# Reading a minibinder interface on bacteriophage Gp15

The surface covered on the bacteriophage Gp15 protein from Thomasclavelia had three parts: one face of a helix, the loop following it, and the C-terminal end of the chain, which finished in a tryptophan. A 92-residue minibinder lay across them with its second and third helices.

Target sequence: MINLLYESLPNSITVGDKDFLINTDFKYWIELSDALNNQDCDKTYLTNVILNLFVDEIPNQFNSEVFIAIKKFFDGNIETKDINESNEDCNIKNRIYDFKVDGDYFIAAFLQNYNIDLLKCDMHWFKFMALFHGLKDCELKQRMYYRSVNLATISDKKERSRIRKIQNKLKLDQKTISDEEIAQALW

Starting binder: PSAEDLFLAEIEAELAPVAAELEAVVASGDEERFEAFMAALRQSYLRTLEENPGLSLEAQKELFLLFHRVAIAGRAGFEEEMAEIRKERGLN

This is the structural model for those sequences.
């Protein structure tokens, strides 16, 4: 974890003793997220998404060490499990947002909260994720809230049924490409 | 065409018979032979990359993709072949 208030935002990943310059704009990392969250992702497409993360040179081998380094940058400074852990009634570790399904709500939220047009900006992935976690009073947060609720903690039957109906409408496909499939796609 | 374009075209042409041989290895259903072929393909890629250290980033990506397309097609074909073999055994 780095202190974004005074440390430079990272622009490389370290594999062994070597640093590789990477594209840090959030759009590259959203595309990676969407590819990994699609169990039917074309393996050549996934490979292209990963190759396009590199700016100067690619690693000679795409082994587990490379993927661990990529995932470490992807996880950033603020982990998605911190969102889930802040809801003490939630015991579900599933995704509560999706950049593809919720894409319009991300655009609206950043305009509403920050007056930032995501369609017209470049932004470091760590800054994007920090601003994302700082969003409030928006439809995206409401969708995330309903997805996160643990129905077993709601004693009132009418309220439980109401929330269940909302969760069913907002349900995200939790299937992702497996680590084994990623290893095969990277060869 | 640039020198890198010609180089990549030569690699692509050299990989065509390799892809054809891999189809035959896949059809054999022999996992040991298949994995050995995939390892040799990877080593051929690594040697090609080592022998050409001045490639641009885009040429490095294209070189990887040329070998990778062969590897992905072979892996997909082998998984399909092994699934057919398991189905036949399950129909005993």
């Amino acid at each position: 974890m780095i202190n974004l208030l005074y440390e430079s935002l990272p622009n490389s990943i370290t594999v062994g003793d070597k640093d590789f310059l990477i594209n840090t704009d959030f759009k590259y990392w959203i595309e990676l997220s969407d590819a990994l969250n699609n169990q039917d992702c074309d393996k050549t497409y996934l490979t292209n998404v990963i190759l396009n993360l590199f700016v100067d040179e690619i690693p000679n081998q795409f082994n587990s060490e490379v993927f661990i380094a990529i995932k470490k940058f992807f996880d950033g400074n603020i982990e998605t499990k911190d969102i889930n852990e802040s809801n003490e009634d939630c015991n579900i570790k599933n995704r509560i947002y999706d950049f593809k399904v919720d894409g319009d709500y991300f655009i609206a939220a950043f305009l509403q909260n920050y007056n930032i047009d995501l369609l017209k900006c470049d932004m470091h992935w760590f800054k994007f994720m920090a601003l994302f976690h700082g969003l409030k009073d928006c439809e995206l947060k409401q969708r995330m809230y309903y997805r996160s609720v643990n129905l077993a903690t709601i004693s009132d039957k009418k309220e439980r049924s109401r929330i269940r109906k909302i969760q069913n409408k907002l349900k995200l496909d939790q299937k992702t490409i497996s680590d084994e499939e990623i290893a095969q796609a990277l060869w | 065409p640039s020198a890198e374009d010609l180089f990549l075209a030569e690699i692509e042409a050299e990989l065509a018979p390799v892809a054809a041989e891999l189809e035959a290895v896949v059809a054999s259903g022999d996992e040991e032979r298949f994995e050995a072929f995939m390892a040799a393909l990877r080593q051929s890629y690594l040697r090609t990359l080592e022998e050409n250290p001045g490639l641009s980033l885009e040429a490095q990506k294209e070189l990887f993709l040329l070998f990778h397309r062969v590897a992905i097609a072979g892996r997909a074909g082998f998984e399909e072949e092994m699934a057919e073999i398991r189905k036949e055994r399950g129909l005993n």

All structures and outcomes here came from computation, and none was measured. Each variant was made from the best design so far, called the parent, and compared with it. Target residues are labelled as such, and all others belong to the binder.

## The face of helix 3

The first variant, R75M, replaced a helix 3 arginine that rested against target Q184. Predicted binding held steady, and the parent was kept. Methionine reached target W187 as well as Q184, but the added contact brought no clear benefit.

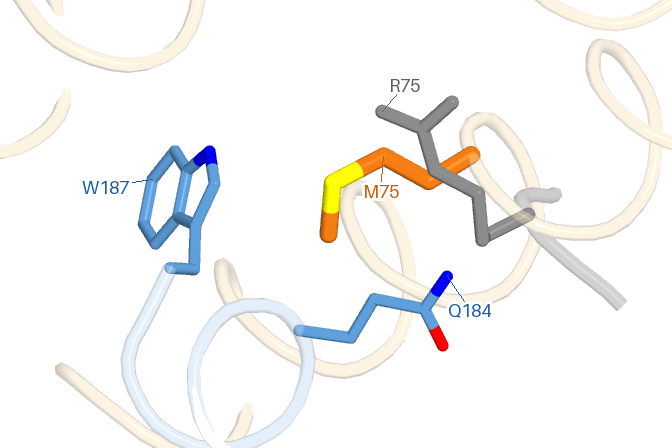
R75M beside target Q184 and W187, with the old side chain gray, the new one orange and target residues blue. Dashes in these pictures mark polar contacts in a single prediction; some don't hold up in repeat predictions, and the text doesn't count them.

R42D/F64P changed a helix 2 arginine lying against target W187 and a helix 3 phenylalanine nestled among target T47, L51, I58, F62 and W187. Compared with the parent, this variant showed a loss of predicted affinity. D42 only grazed the target, and P64 retained just target L51 and W187. Lost packing or a helix strained by proline could have been responsible.

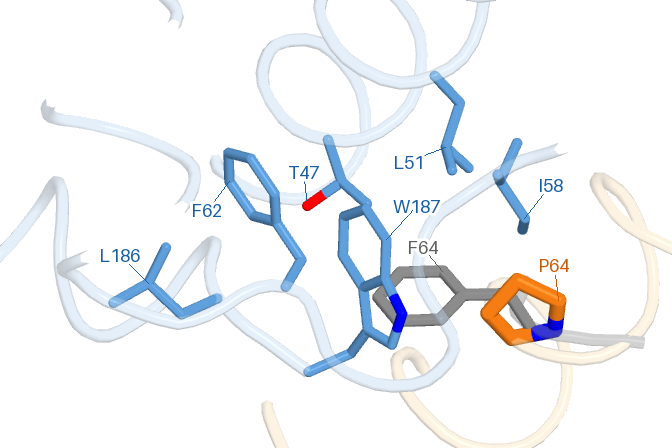
F64P among target T47, L51, I58, F62 and W187.

L57S removed a helix 3 leucine that leaned on V55 and E57 in the target loop. The edit compromised predicted affinity. Serine hydrogen-bonded to the backbone of target V55 and D56, while K61 exchanged its bond to target N52 for one to the backbone of target F54. Polar groups must shed water to pair, so the new bonds probably did not repay the lost nonpolar contact.

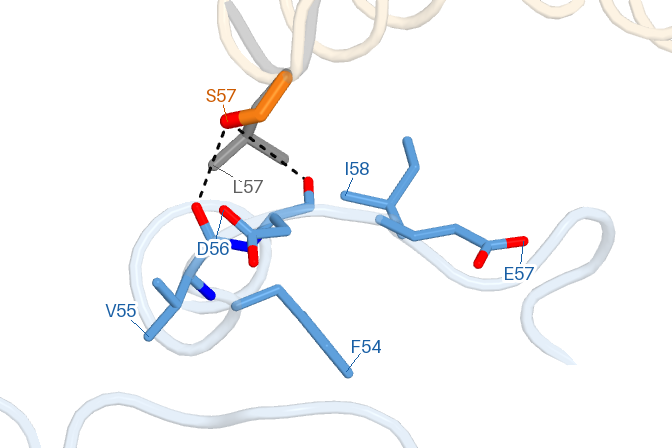
L57S beside target V55, D56 and E57.

F64W/A71W enlarged both the central phenylalanine and a helix 3 alanine touching target W187. Modelled binding worsened. Both tryptophans kept their predecessors' partners, but H68 lost its hydrogen bond to target T47. Extra bulk on either side may have displaced that histidine.

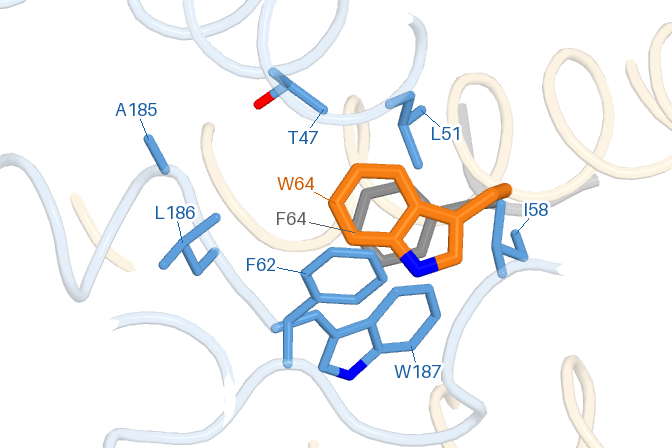
F64W among target T47, L51, I58, F62 and W187.

## Helix 2 and the central patch

Y45R, again made on the starting design, replaced a helix 2 tyrosine that lay against target W187. Relative to the parent, the variant showed a large gain in predicted affinity and became the new parent. Arginine stayed on target W187 and added a hydrogen bond to the backbone of target N60, while K61 shifted from target N52 to the backbone of target L51 and F54. A long, positively charged side chain plausibly suited a site offering both an aromatic ring and backbone oxygens.

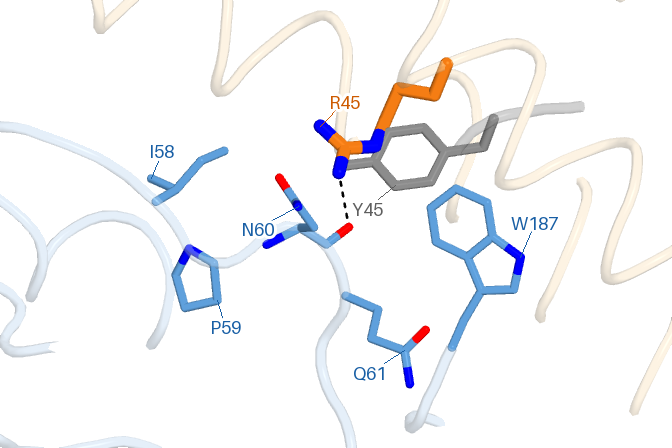
Y45R with target N60, Q61 and W187.

L46H/K61T altered a helix 2 leucine touching target N60 and the helix 3 lysine that made those backbone bonds and lay along target L51 and I58. The pair severely compromised predicted affinity. The binder could not be placed reliably on the target, so no new contacts could be read. Threonine lacks lysine's reach and charge, though either edit might have caused the loss.

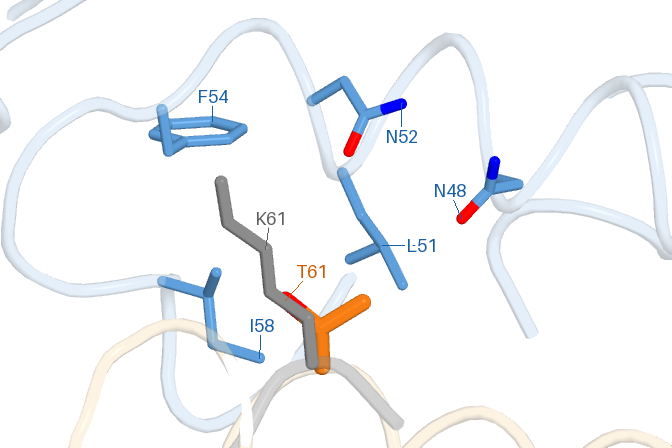
K61T with target L51, N52, F54 and I58.

P17G/F64H changed a helix 1 proline with no lasting target contact and the phenylalanine spanning the patch around target L51. Predicted binding worsened sharply. H64 touched only target L51 and F62, and K61 traded its backbone bonds for one to target N52. Reduced packing may have mattered, as may glycine's flexibility in helix 1.

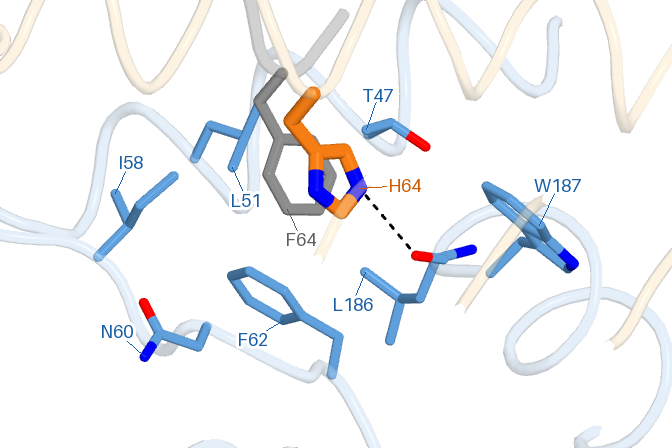
F64H among target L51, I58, F62 and W187.

F64Y/L65F edited the same phenylalanine and the neighbouring leucine, which contacted target T47, N48 and L51. Against the parent, the variant lost predicted affinity. F65 extended to target T44, but Y64 no longer met target T47 or W187, and R45 moved its backbone bond from target N60 to W187. Two larger adjacent side chains may have shifted how the helix sat.

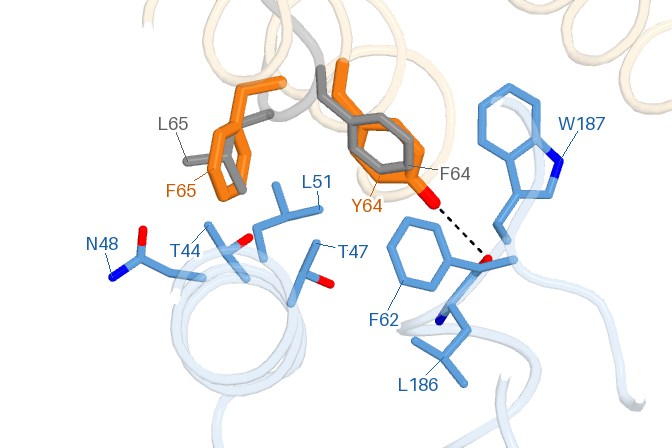
F64Y/L65F with target T44, T47, N48, L51 and F62.

F64H/R75M again replaced the central phenylalanine, along with an arginine that by then only brushed target Q184. The pair boosted predicted affinity and joined Y45R in the parent. H64 contacted target L51, I58 and N60 and hydrogen-bonded to the backbone of target P59. M75 lay against target Q184 and W187, M38 also reached that tryptophan, and R42 and R45 bonded to the backbone of target F62 and W187, respectively.

Histidine can both pack and hydrogen-bond, which may have suited the edge of the loop. Yet F64H had fared badly alongside P17G, and R75M alone had been neutral in the starting design, so neither could take the credit separately.

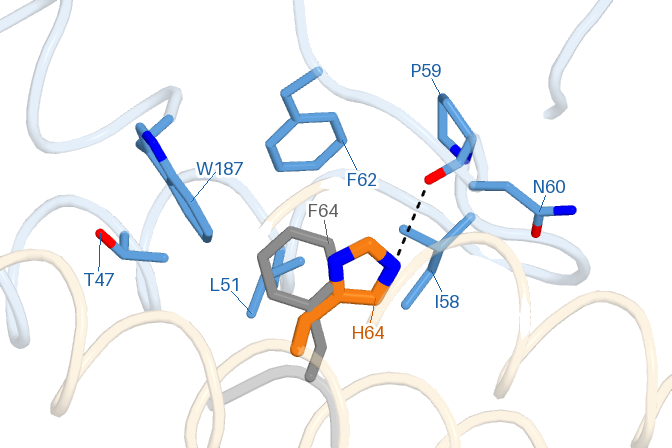
F64H with target L51, I58, P59 and N60.

## Around the target's C-terminus

R45E/E79D reversed the charge of the arginine bonded to target W187 and shortened a helix 3 glutamate that bonded to target Q184 near the acidic target E180. Computed binding worsened. D79 kept both the bond and the like-charged neighbour, whereas E45 scarcely reached target W187. The contacts pointed toward position 45, where an acid would be a poor partner for backbone oxygens, but the edit was not isolated.

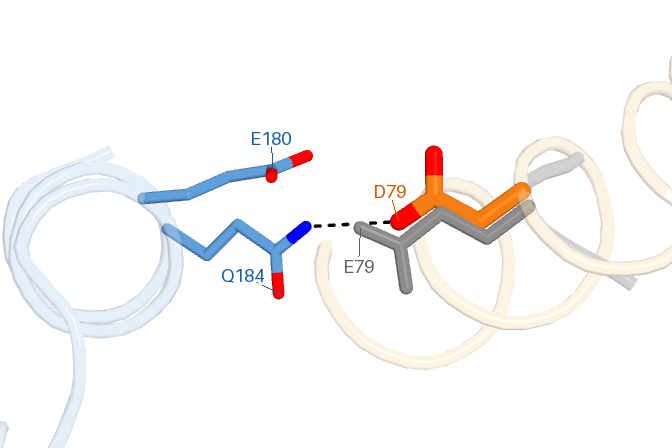
E79D beside target E180 and Q184.

R42K/Q60R replaced two residues that bonded to the target backbone: R42 at target F62 and W187, and Q60, in helix 3, at target I58. The edits spared predicted affinity and were not carried forward. K42 still rested on target W187 and R60 skimmed target I58, but their backbone bonds were gone, suggesting that these were dispensable here.

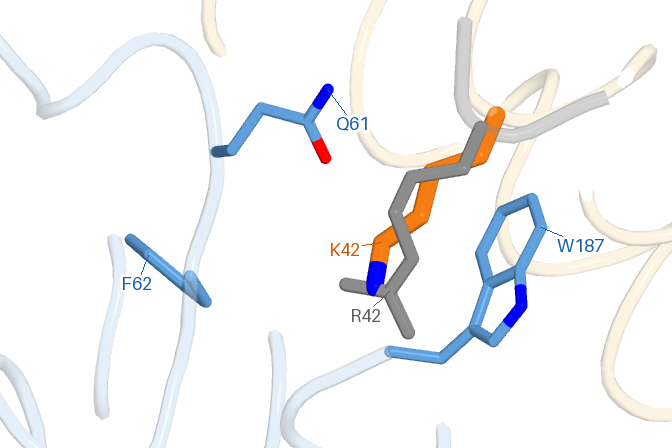
R42K with target Q61, F62 and W187.

A39E/R45Y changed a helix 2 alanine lacking any stable contact and restored tyrosine in place of the arginine on target W187. Compared with the parent, the variant showed a large loss of predicted affinity. Y45 left the tryptophan and only brushed target I58 and N60, while L49 and L57 lost contacts with target N60 and I58, respectively. Given the earlier effect of Y45R alone, the reversal was the likelier cause.

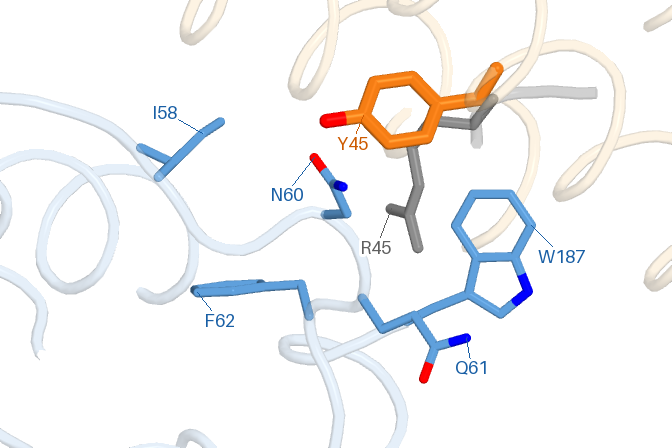
R45Y with target I58, N60 and W187.

R45V/A71Y changed two residues that touched target W187, one from each contacting helix. The pair greatly compromised modelled affinity. Both new side chains still met the tryptophan, but position 45 lost its backbone bond, and M38, R42 and L49 lost contacts too. Valine's poor fit to helices or crowding by tyrosine could have contributed.

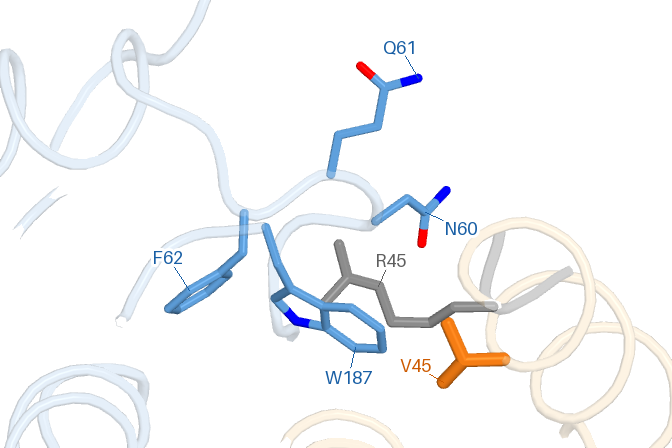
R45V with target N60, F62 and W187.

## Along helix 3 and its neighbours

E81R reversed a helix 3 charge that had no persistent contact with the target. Predicted binding stayed level, and the parent stood. R81 found no partner either, which probably explained the tolerance.

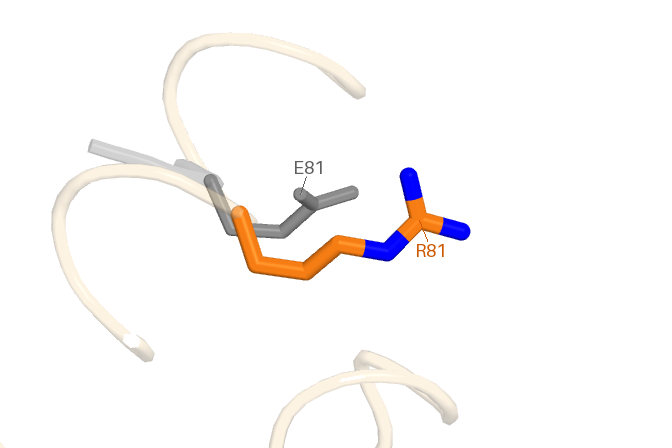
E81R, with no target residue near enough to be drawn.

F67V shrank a helix 3 phenylalanine that only grazed target W187. Relative to the parent, predicted affinity was essentially unchanged, and the edit was not kept. Valine's contact was similarly marginal. H64 gained contact with target F62 and lost its bond to target P59, so that bond appeared inessential.

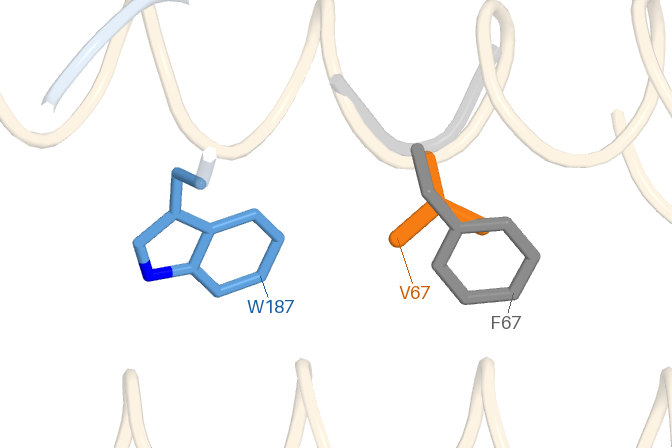
F67V beside target W187.

L46T/K61D replaced the leucine on target N60 and the lysine that lay along target L51 and I58 while bonding to target N52. The edits severely compromised predicted affinity, and no dependable bound arrangement emerged. A short acid near target D56 and E57 was plausibly unfavorable, but positions 46 and 61 were only ever changed together.

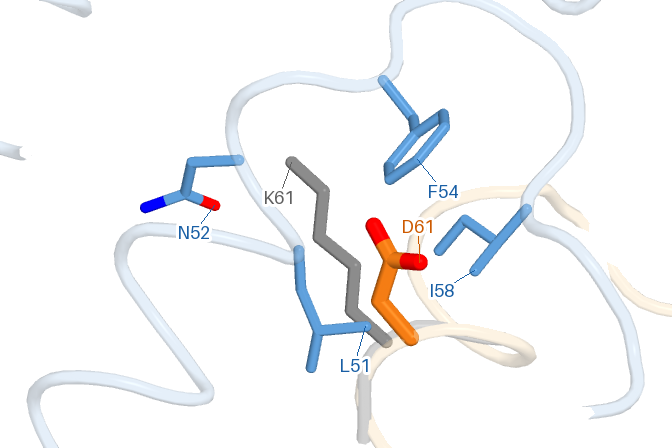
K61D, laid onto the parent's pose, with target L51, N52, F54 and I58.

R45L/H68K replaced the arginine on target W187 and a helix 3 histidine that touched the same tryptophan and bonded to target T47 and the backbone of target Q184 and A185. Predicted binding improved, and both edits were kept. K68 lay against target T47, L186 and W187, while L45 made only glancing contact with the tryptophan. H64 gained target F62, and R69 reached target T44.

Lysine's flexible chain and positive charge may have suited the target's C-terminus. However, hydrogen bonds were lost at both edited positions, so the contacts did not fully explain the gain, and neither edit was tested alone.

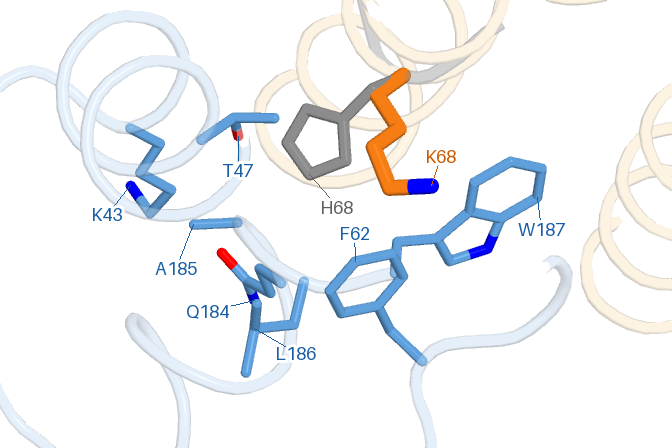
H68K with target T47, A185, L186 and W187.

## The whole interface

The best design carried Y45L/F64H/H68K/R75M and was predicted to bind far better than the start, with a confidently modelled interface.

Final binder: PSAEDLFLAEIEAELAPVAAELEAVVASGDEERFEAFMAALRQSLLRTLEENPGLSLEAQKELHLLFKRVAIAGMAGFEEEMAEIRKERGLN

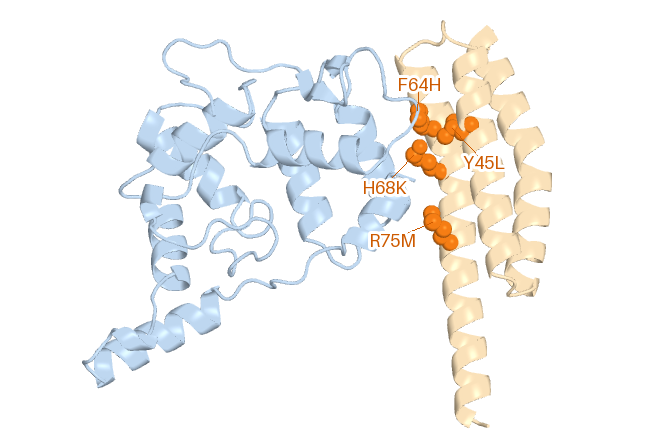
The final complex, with the target pale blue, the binder pale orange and side chains that differ from the start as orange spheres.

The predictions favored surrounding target W187 with nonpolar groups and the long stems of basic side chains, supplied by M38, L41, R42, K68, A71 and M75. At position 45, arginine was strongly preferred to tyrosine, although leucine paired with K68 ranked higher still. Variants with glutamate or valine there, or a large aromatic at position 71, fell behind.

On the target helix and loop, the predictions favored leucine over serine at position 57, and keeping the nonpolar L46 together with the long, basic K61. The patch around target L51, I58 and F62 accepted phenylalanine at position 64, or histidine in the company of M75, whereas variants with proline, tyrosine or tryptophan ranked lower. Positions 67 and 81 tolerated the edits tried. Since most edits came in pairs, these preferences applied most safely to combinations, and extra hydrogen bonds alone were a poor guide to predicted affinity.